# Side-chain swaps in a minibinder against an RcnB family protein

The target is an RcnB family protein from Rhodobacterales.

Target sequence: MKFFLTALTALALSAGAAAAQERKIGSYTAMIGPQDLVNSSGKRLTSAGAILAQDRANYHRFGIRQQGDQGDPWFGARGQRAAIPSLVQMPDWAAKRIVTQGAFVFVTVYATPDGQMTRLHVQIPG

Starting binder sequence: DEEDEVVEILNSLFASALKRKNPKYSRKRFRRRFKKALKRRGLRPTAESDKLADSFARALARRLSQ

Structure prediction before any mutation:
């Protein structure tokens, strides 16, 4: 007796394995200036993540832009910007410089294939 | 990947320019050195890498004017 096994060709399990594998989806530069070091109420921000979120709010919502700023396609909405503090990744010295005096930064955005952002890698040139 | 090489070049040029603290270090000189460095690595300028280099050049000019 012979059995013919119908091959299950593309199982839709790629979401599980692909969701574990992040990749770069893009990047942007930002000049972290004095207006990024305070929130919209003028309160001094004390974490680099909050400052990077404020920078995108100043750029996208308030049109406050500086030499060295680029736009991005991800942080136009408040909900997306609210996630920035949980996503940023940088060494402690970079966070301290951003908090104390600002910096020009290069930000790389990572996400899973299904579009879930996983991290923002932050570099300070120079 | 290619973007990583571009960013390495830009970081190196940016750091070198800040060390020299030369206020005459123009955006044109920065872009020229960037293109030369790309050529040495067998890379060609793209619209994306030129835009990134311009952002770095503008940020450098601001840093040197302060």

Every structure and binding outcome here is a computed prediction, with no laboratory measurement behind it.

## Step 1: R62L

The predicted effect of R62L on binding, judged against the starting design, is a large improvement. In the binder's third helix, R62 lies against target M31 and hydrogen-bonds to target Q66. Leucine gives up that bond but keeps the methionine contact, while binder S55 gains a contact with target G68. A compact nonpolar side chain probably suits methionine better than a long, charged one that is costly to strip of water. This variant becomes the reference, the design that further swaps are made on and compared with.

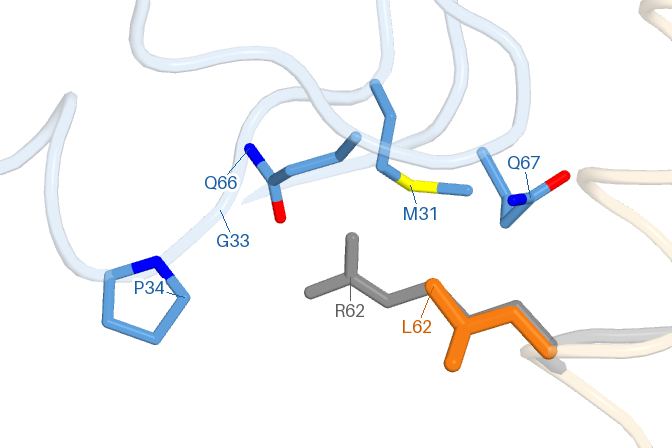
R62L near target M31, Q66 and Q67, with the old side chain in gray, the new one in orange and target residues in blue. In every panel, a dashed line is a polar contact in that particular model; the discussion ignores those that don't recur across predictions.

## Step 2: F14L

For the binder carrying F14L, predicted association with the target is strongly disfavored relative to the reference. F14, in the first helix, rests on target F104 and P125. Leucine touches P125 and G126 but no longer reaches F104, and binder N11 shifts its hydrogen bond from target Q123 to the backbone of G126. Greasiness alone seems insufficient here, where an aromatic ring can span the phenylalanine and the proline. F14 stays.

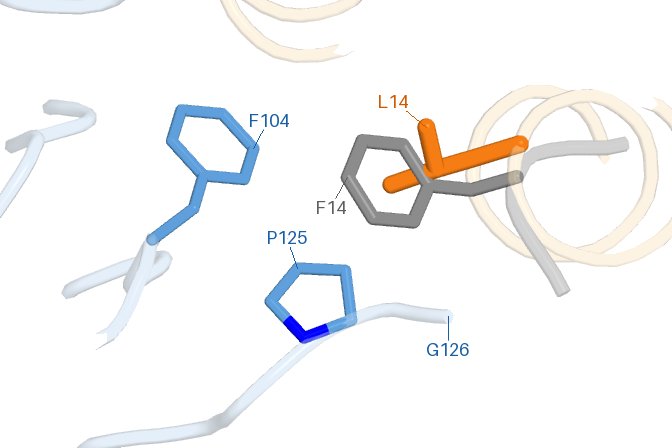
F14L beside target F104, P125 and G126.

## Step 3: A59G and L62A

Relative to the reference, A59G with L62A is predicted to make a much poorer binder. Both swaps trim the third helix: glycine only grazes target F104, where alanine sat snugly, and A62 lets go of target M31. Binder S55 loses target G68, and the hydrogen bonds from binder N11 and R58 to target Q123 and Q67 disappear. Lost nonpolar contact and glycine's flexibility could both contribute, but this step cannot separate the swaps. Neither is kept.

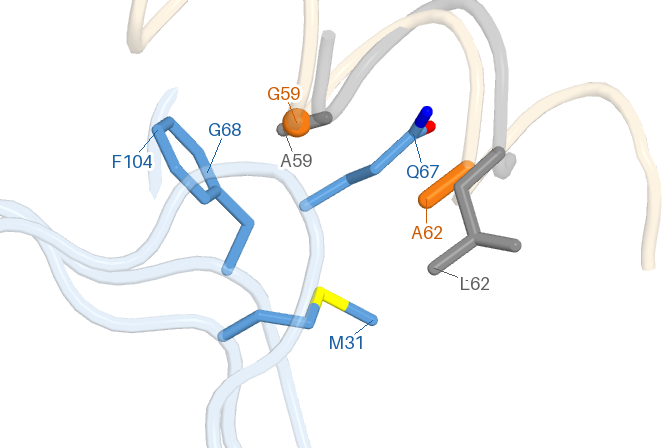
A59G and L62A with target M31, Q67, G68 and F104.

## Step 4: L52Q

The computed effect of L52Q on binding, judged against the reference, is a large reduction. L52, in the third helix, leans on the ring of target F106. Glutamine leaves that ring and hydrogen-bonds to target S27. A bond that water could supply equally well is probably poor payment for uncovering an aromatic surface. Leucine remains.

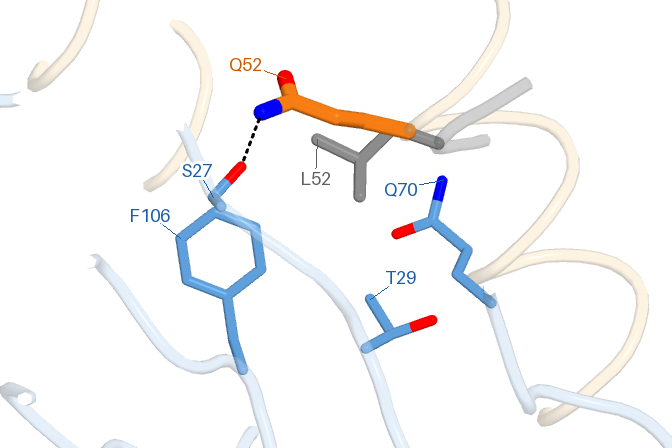
L52Q among target S27, T29, Q70 and F106.

## Step 5: F56Q and A59E

With F56Q and A59E, predicted association is strongly disfavored relative to the reference. In the reference, binder F56 covers target T29, F104 and P125, and A59 also meets F104. The variant cannot be placed on the target reliably, so its contacts are unknown. Putting an amide and a charge against this largely nonpolar patch plausibly disrupts it, though neither swap can be blamed individually. Both are dropped.

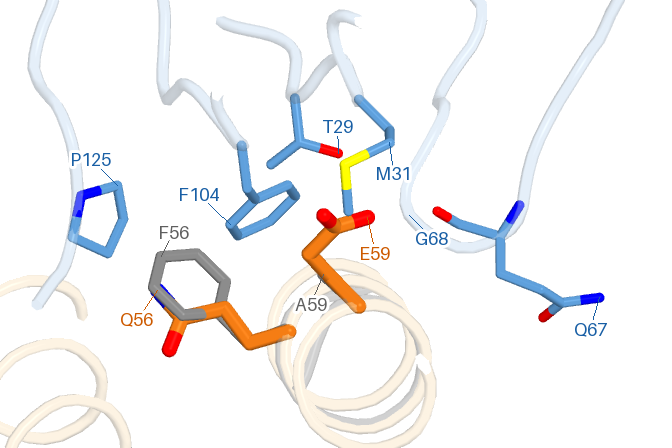
F56Q and A59E laid onto the earlier design's pose, near target T29, M31, F104 and P125.

## Step 6: R58H

Compared with the reference, R58H yields a poorer binder in the prediction. R58, in the third helix, lies along target Q67 and hydrogen-bonds to it. Histidine does the same and adds a bond to the Q67 backbone, so the local contacts do not explain the decline. Elsewhere, binder F14 trades target F104 for G126, and binder S55 trades target Q70 for F104. The shorter, stiffer side chain may seat the binder less well. R58 is retained.

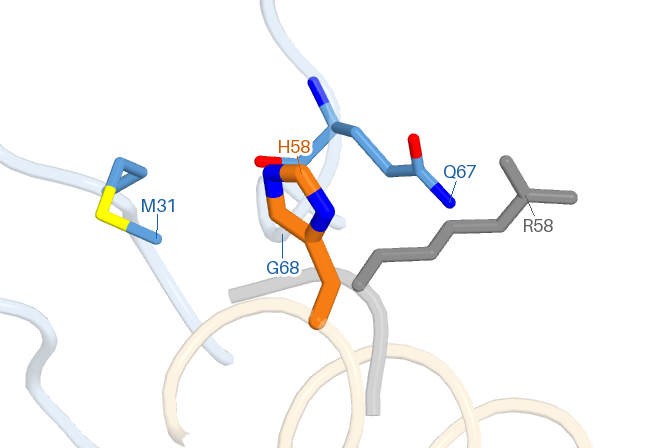
R58H next to target M31, Q67 and G68.

## Step 7: S55V and R63E

The predicted effect of S55V with R63E is an improvement in binding over the reference. Both lie in the third helix. Valine keeps serine's contacts with target T29, G68 and Q70 and extends to F104, although binder F56 loses T29. R63 sat near the like charge of target R97, whereas glutamate only brushes target M31, A103 and F104. A less polar residue at 55, relief of repulsion at 63, or both may account for the gain. The pair enters the reference.

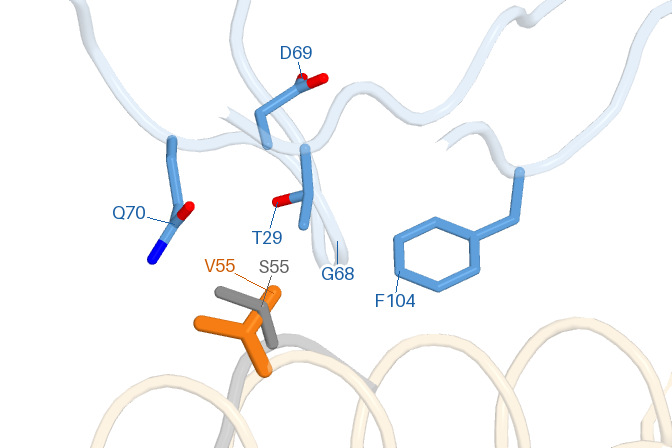
S55V with target T29, G68, Q70 and F104.

## Step 8: F14W and V55A

For the binder carrying F14W and V55A, modelled association is favored over the reference. Tryptophan offers a broader ring to the same target residues, F104 and P125. Alanine withdraws from F104 but still meets target T29, G68 and Q70. Binder F56 regains T29, while binder N11 loses its contact with P125. The larger ring may cover its site better, and the smaller residue may give F56 room, but their shares are unresolved. Both swaps are carried forward.

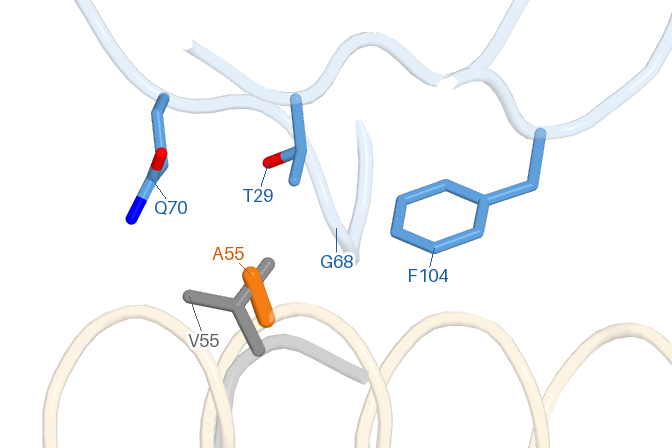
V55A with target T29, G68, Q70 and F104.

## Step 9: E3Y and W14V

Relative to the reference, E3Y with W14V makes a far poorer predicted binder. E3, early in the first helix, forms a salt bridge with target K24, hydrogen-bonds to S27 and touches F106. Tyrosine lacks its charge, and valine lacks the ring that W14 sets against target F104 and P125. No dependable binding arrangement emerges, and either swap could be responsible, though valine fits the pattern suggested by F14L. The reference is unchanged.

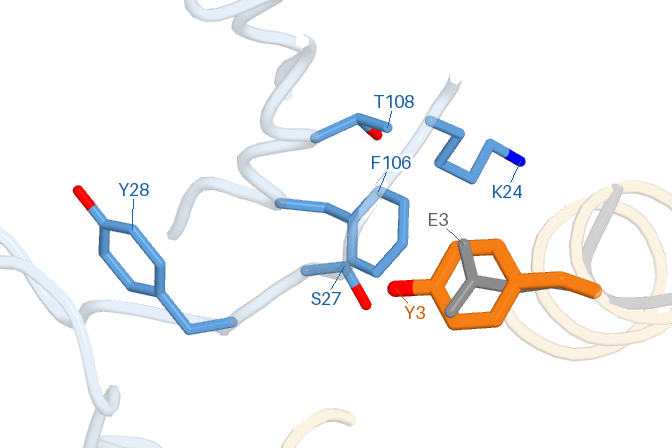
E3Y laid onto the earlier design's pose, near target K24, S27 and F106.

## Step 10: A59M

The effect of A59M, judged against the reference, is a large reduction in predicted binding. Alanine's methyl group sits directly against target F104, and with methionine the binder's placement becomes uncertain. Since methionine is also nonpolar, size is the likely problem: the third helix seems to approach the target too closely here to admit a long side chain. Alanine stays.

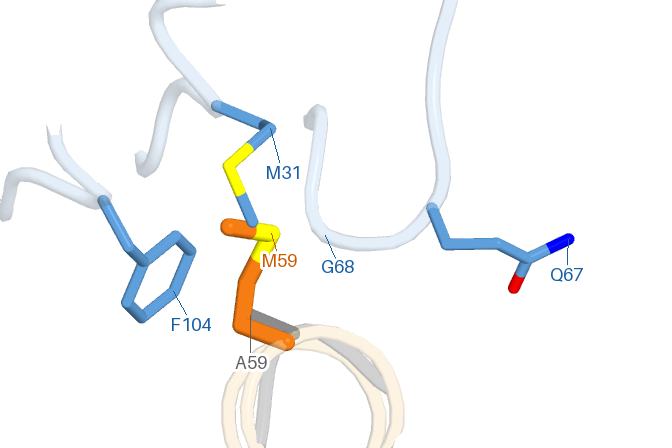
A59M laid onto the earlier design's pose, near target M31, Q67, G68 and F104.

## Step 11: E3P

With E3P, computed association is strongly disfavored relative to the reference. Proline holds none of glutamate's contacts with target K24, S27 and F106. Binder D1 also loses its salt bridge to K24, and binder N11 and R58 lose their hydrogen bonds to target Q123 and Q67. Like tyrosine, proline removes an acid that appears to anchor this end of the binder, and it may also reshape the start of the helix. E3 is kept.

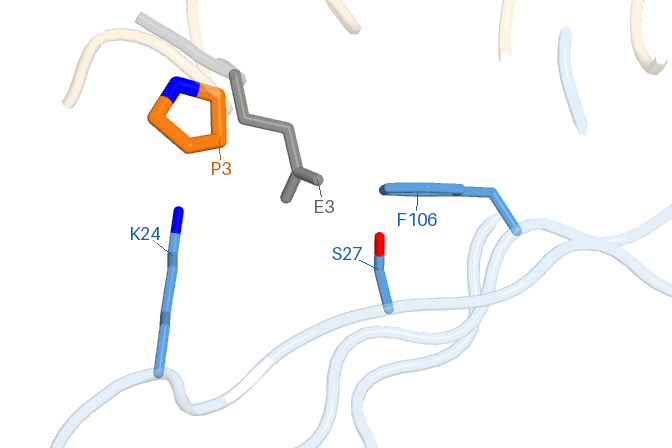
E3P beside target K24, S27 and F106.

## Step 12: L52F and A59P

Against the reference, L52F with A59P is expected to give a much weaker binder. F52 keeps target F106 and adds T29 and Q70, P59 keeps target F104 and adds G68, and binder E63 gains a salt bridge with target R97. However, binder E3 loses target F106, L62 loses M31, and R58 loses its hydrogen bond to Q67. Proline, which cannot donate a backbone hydrogen bond, may distort the third helix, and phenylalanine may crowd its site. Neither is tested alone, and neither is adopted.

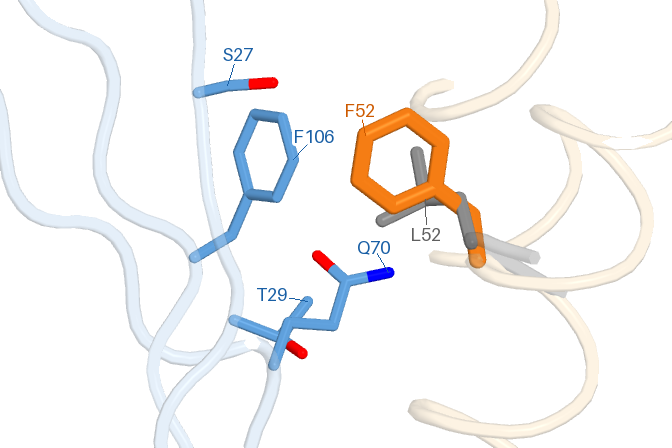
L52F among target S27, T29, Q70 and F106.

## Step 13: K39R

The predicted effect of K39R on binding, judged against the reference, is neutral. This position in the second helix has no lasting contact with the target as either lysine or arginine, and the swap preserves its charge. The reference keeps lysine.

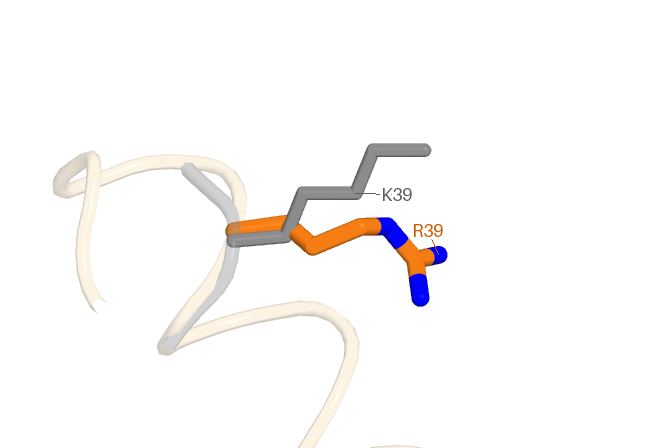
K39R, with no target residue close enough to draw.

## Step 14: N11S and A15S

For the binder carrying N11S and A15S, predicted association is on par with the reference. In the first helix, S11 replaces asparagine's hydrogen bond to target Q123 with a contact to P125, and S15 skims target G126 just as alanine does. Binder F56 loses its contact with target F106. The Q123 bond thus appears dispensable, at least in this combination. The swaps are not carried forward.

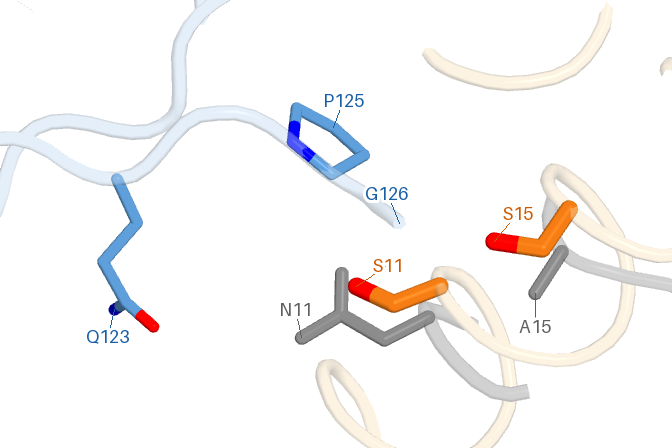
N11S and A15S near target Q123, P125 and G126.

## Step 15: R20S and R27K

Relative to the reference, R20S with R27K makes an equivalent binder in the prediction. Binder positions 20, in a loop, and 27, in the second helix, stay clear of steady target contact before and after. That probably explains why even removing a charge matters little. The reference stands.

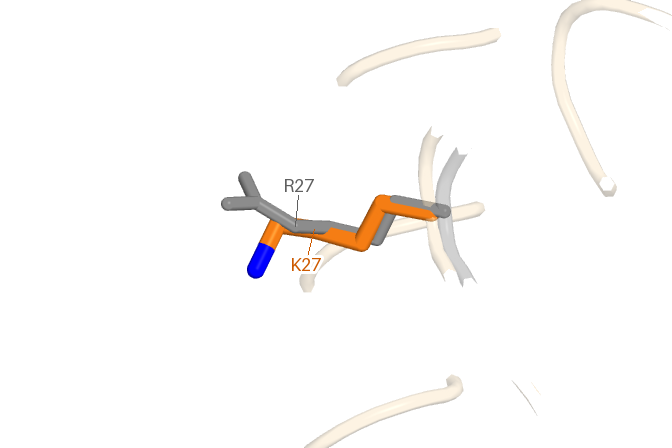
R27K, with no target residue close enough to draw.

## Step 16: R58K and A59G

The computed effect of R58K with A59G, judged against the reference, is neutral. Lysine still lies along target Q67 but without the hydrogen bond. Glycine makes only glancing contact with target G68 and F104, and binder W14 gains target G126. A long, flexible side chain may therefore matter more at 58 than the bond itself. The tolerance of glycine also points toward L62A as the main cost in step 3, although the surrounding sequence differs. Neither swap is retained.

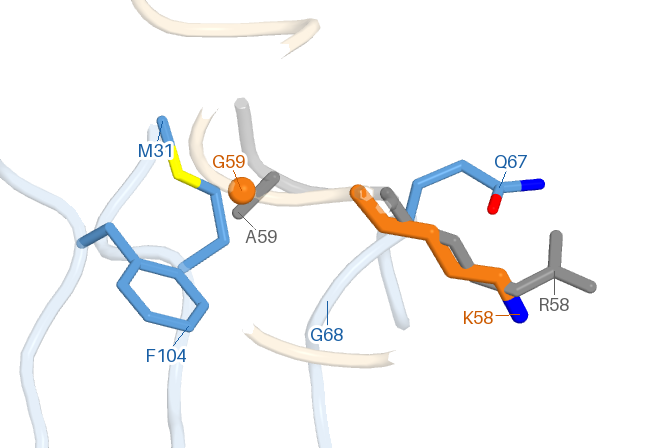
A59G and R58K with target M31, Q67, G68 and F104.

## The resulting design

The best design overall comes from step 8. It differs from the start by F14W, S55A, R62L and R63E, has a confidently modelled interface, and is predicted to bind far better.

Final binder sequence: DEEDEVVEILNSLWASALKRKNPKYSRKRFRRRFKKALKRRGLRPTAESDKLADAFARALALELSQ

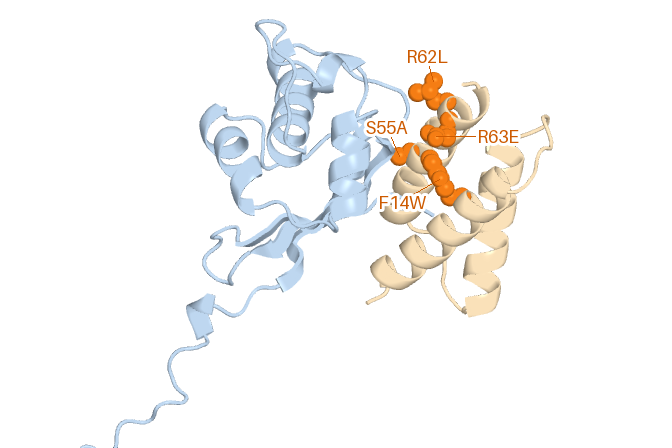
The whole final complex, with the target in pale blue, the binder in pale orange and side chains that differ from the start as orange spheres.

## What this target wants from a binder

The predictions favor nonpolar cover for the target's strand residues M31, F104 and F106 and for the loop residue P125, supplied by the binder's first and third helices. Binder position 14 does best with an aromatic ring across F104 and P125, alongside F56. Leucine suits position 52 against F106, which binder V7 also touches, and position 62 against M31. Small residues fit where the third helix comes close: alanine at 55, and alanine or possibly glycine at 59.

Around this core, the predictions favor an acidic binder N-terminus, with D1, E3 and D4 facing target K24, and a long basic residue at 58 along target Q67. Glutamate at 63 avoids a like charge near target R97, though its benefit is not isolated. Binder positions 11, 15, 20, 27 and 39 tolerate the swaps tried.

The changes to avoid, on these predictions, are polar side chains at 52, smaller aliphatic ones at 14, bulk at 59, histidine at 58 and proline at 3. Polar residues at 56 and 59, proline at 59 and trimming of L62 are also suspect, though seen only in combinations. An added hydrogen bond or salt bridge does not appear to make up for a disturbed nonpolar fit.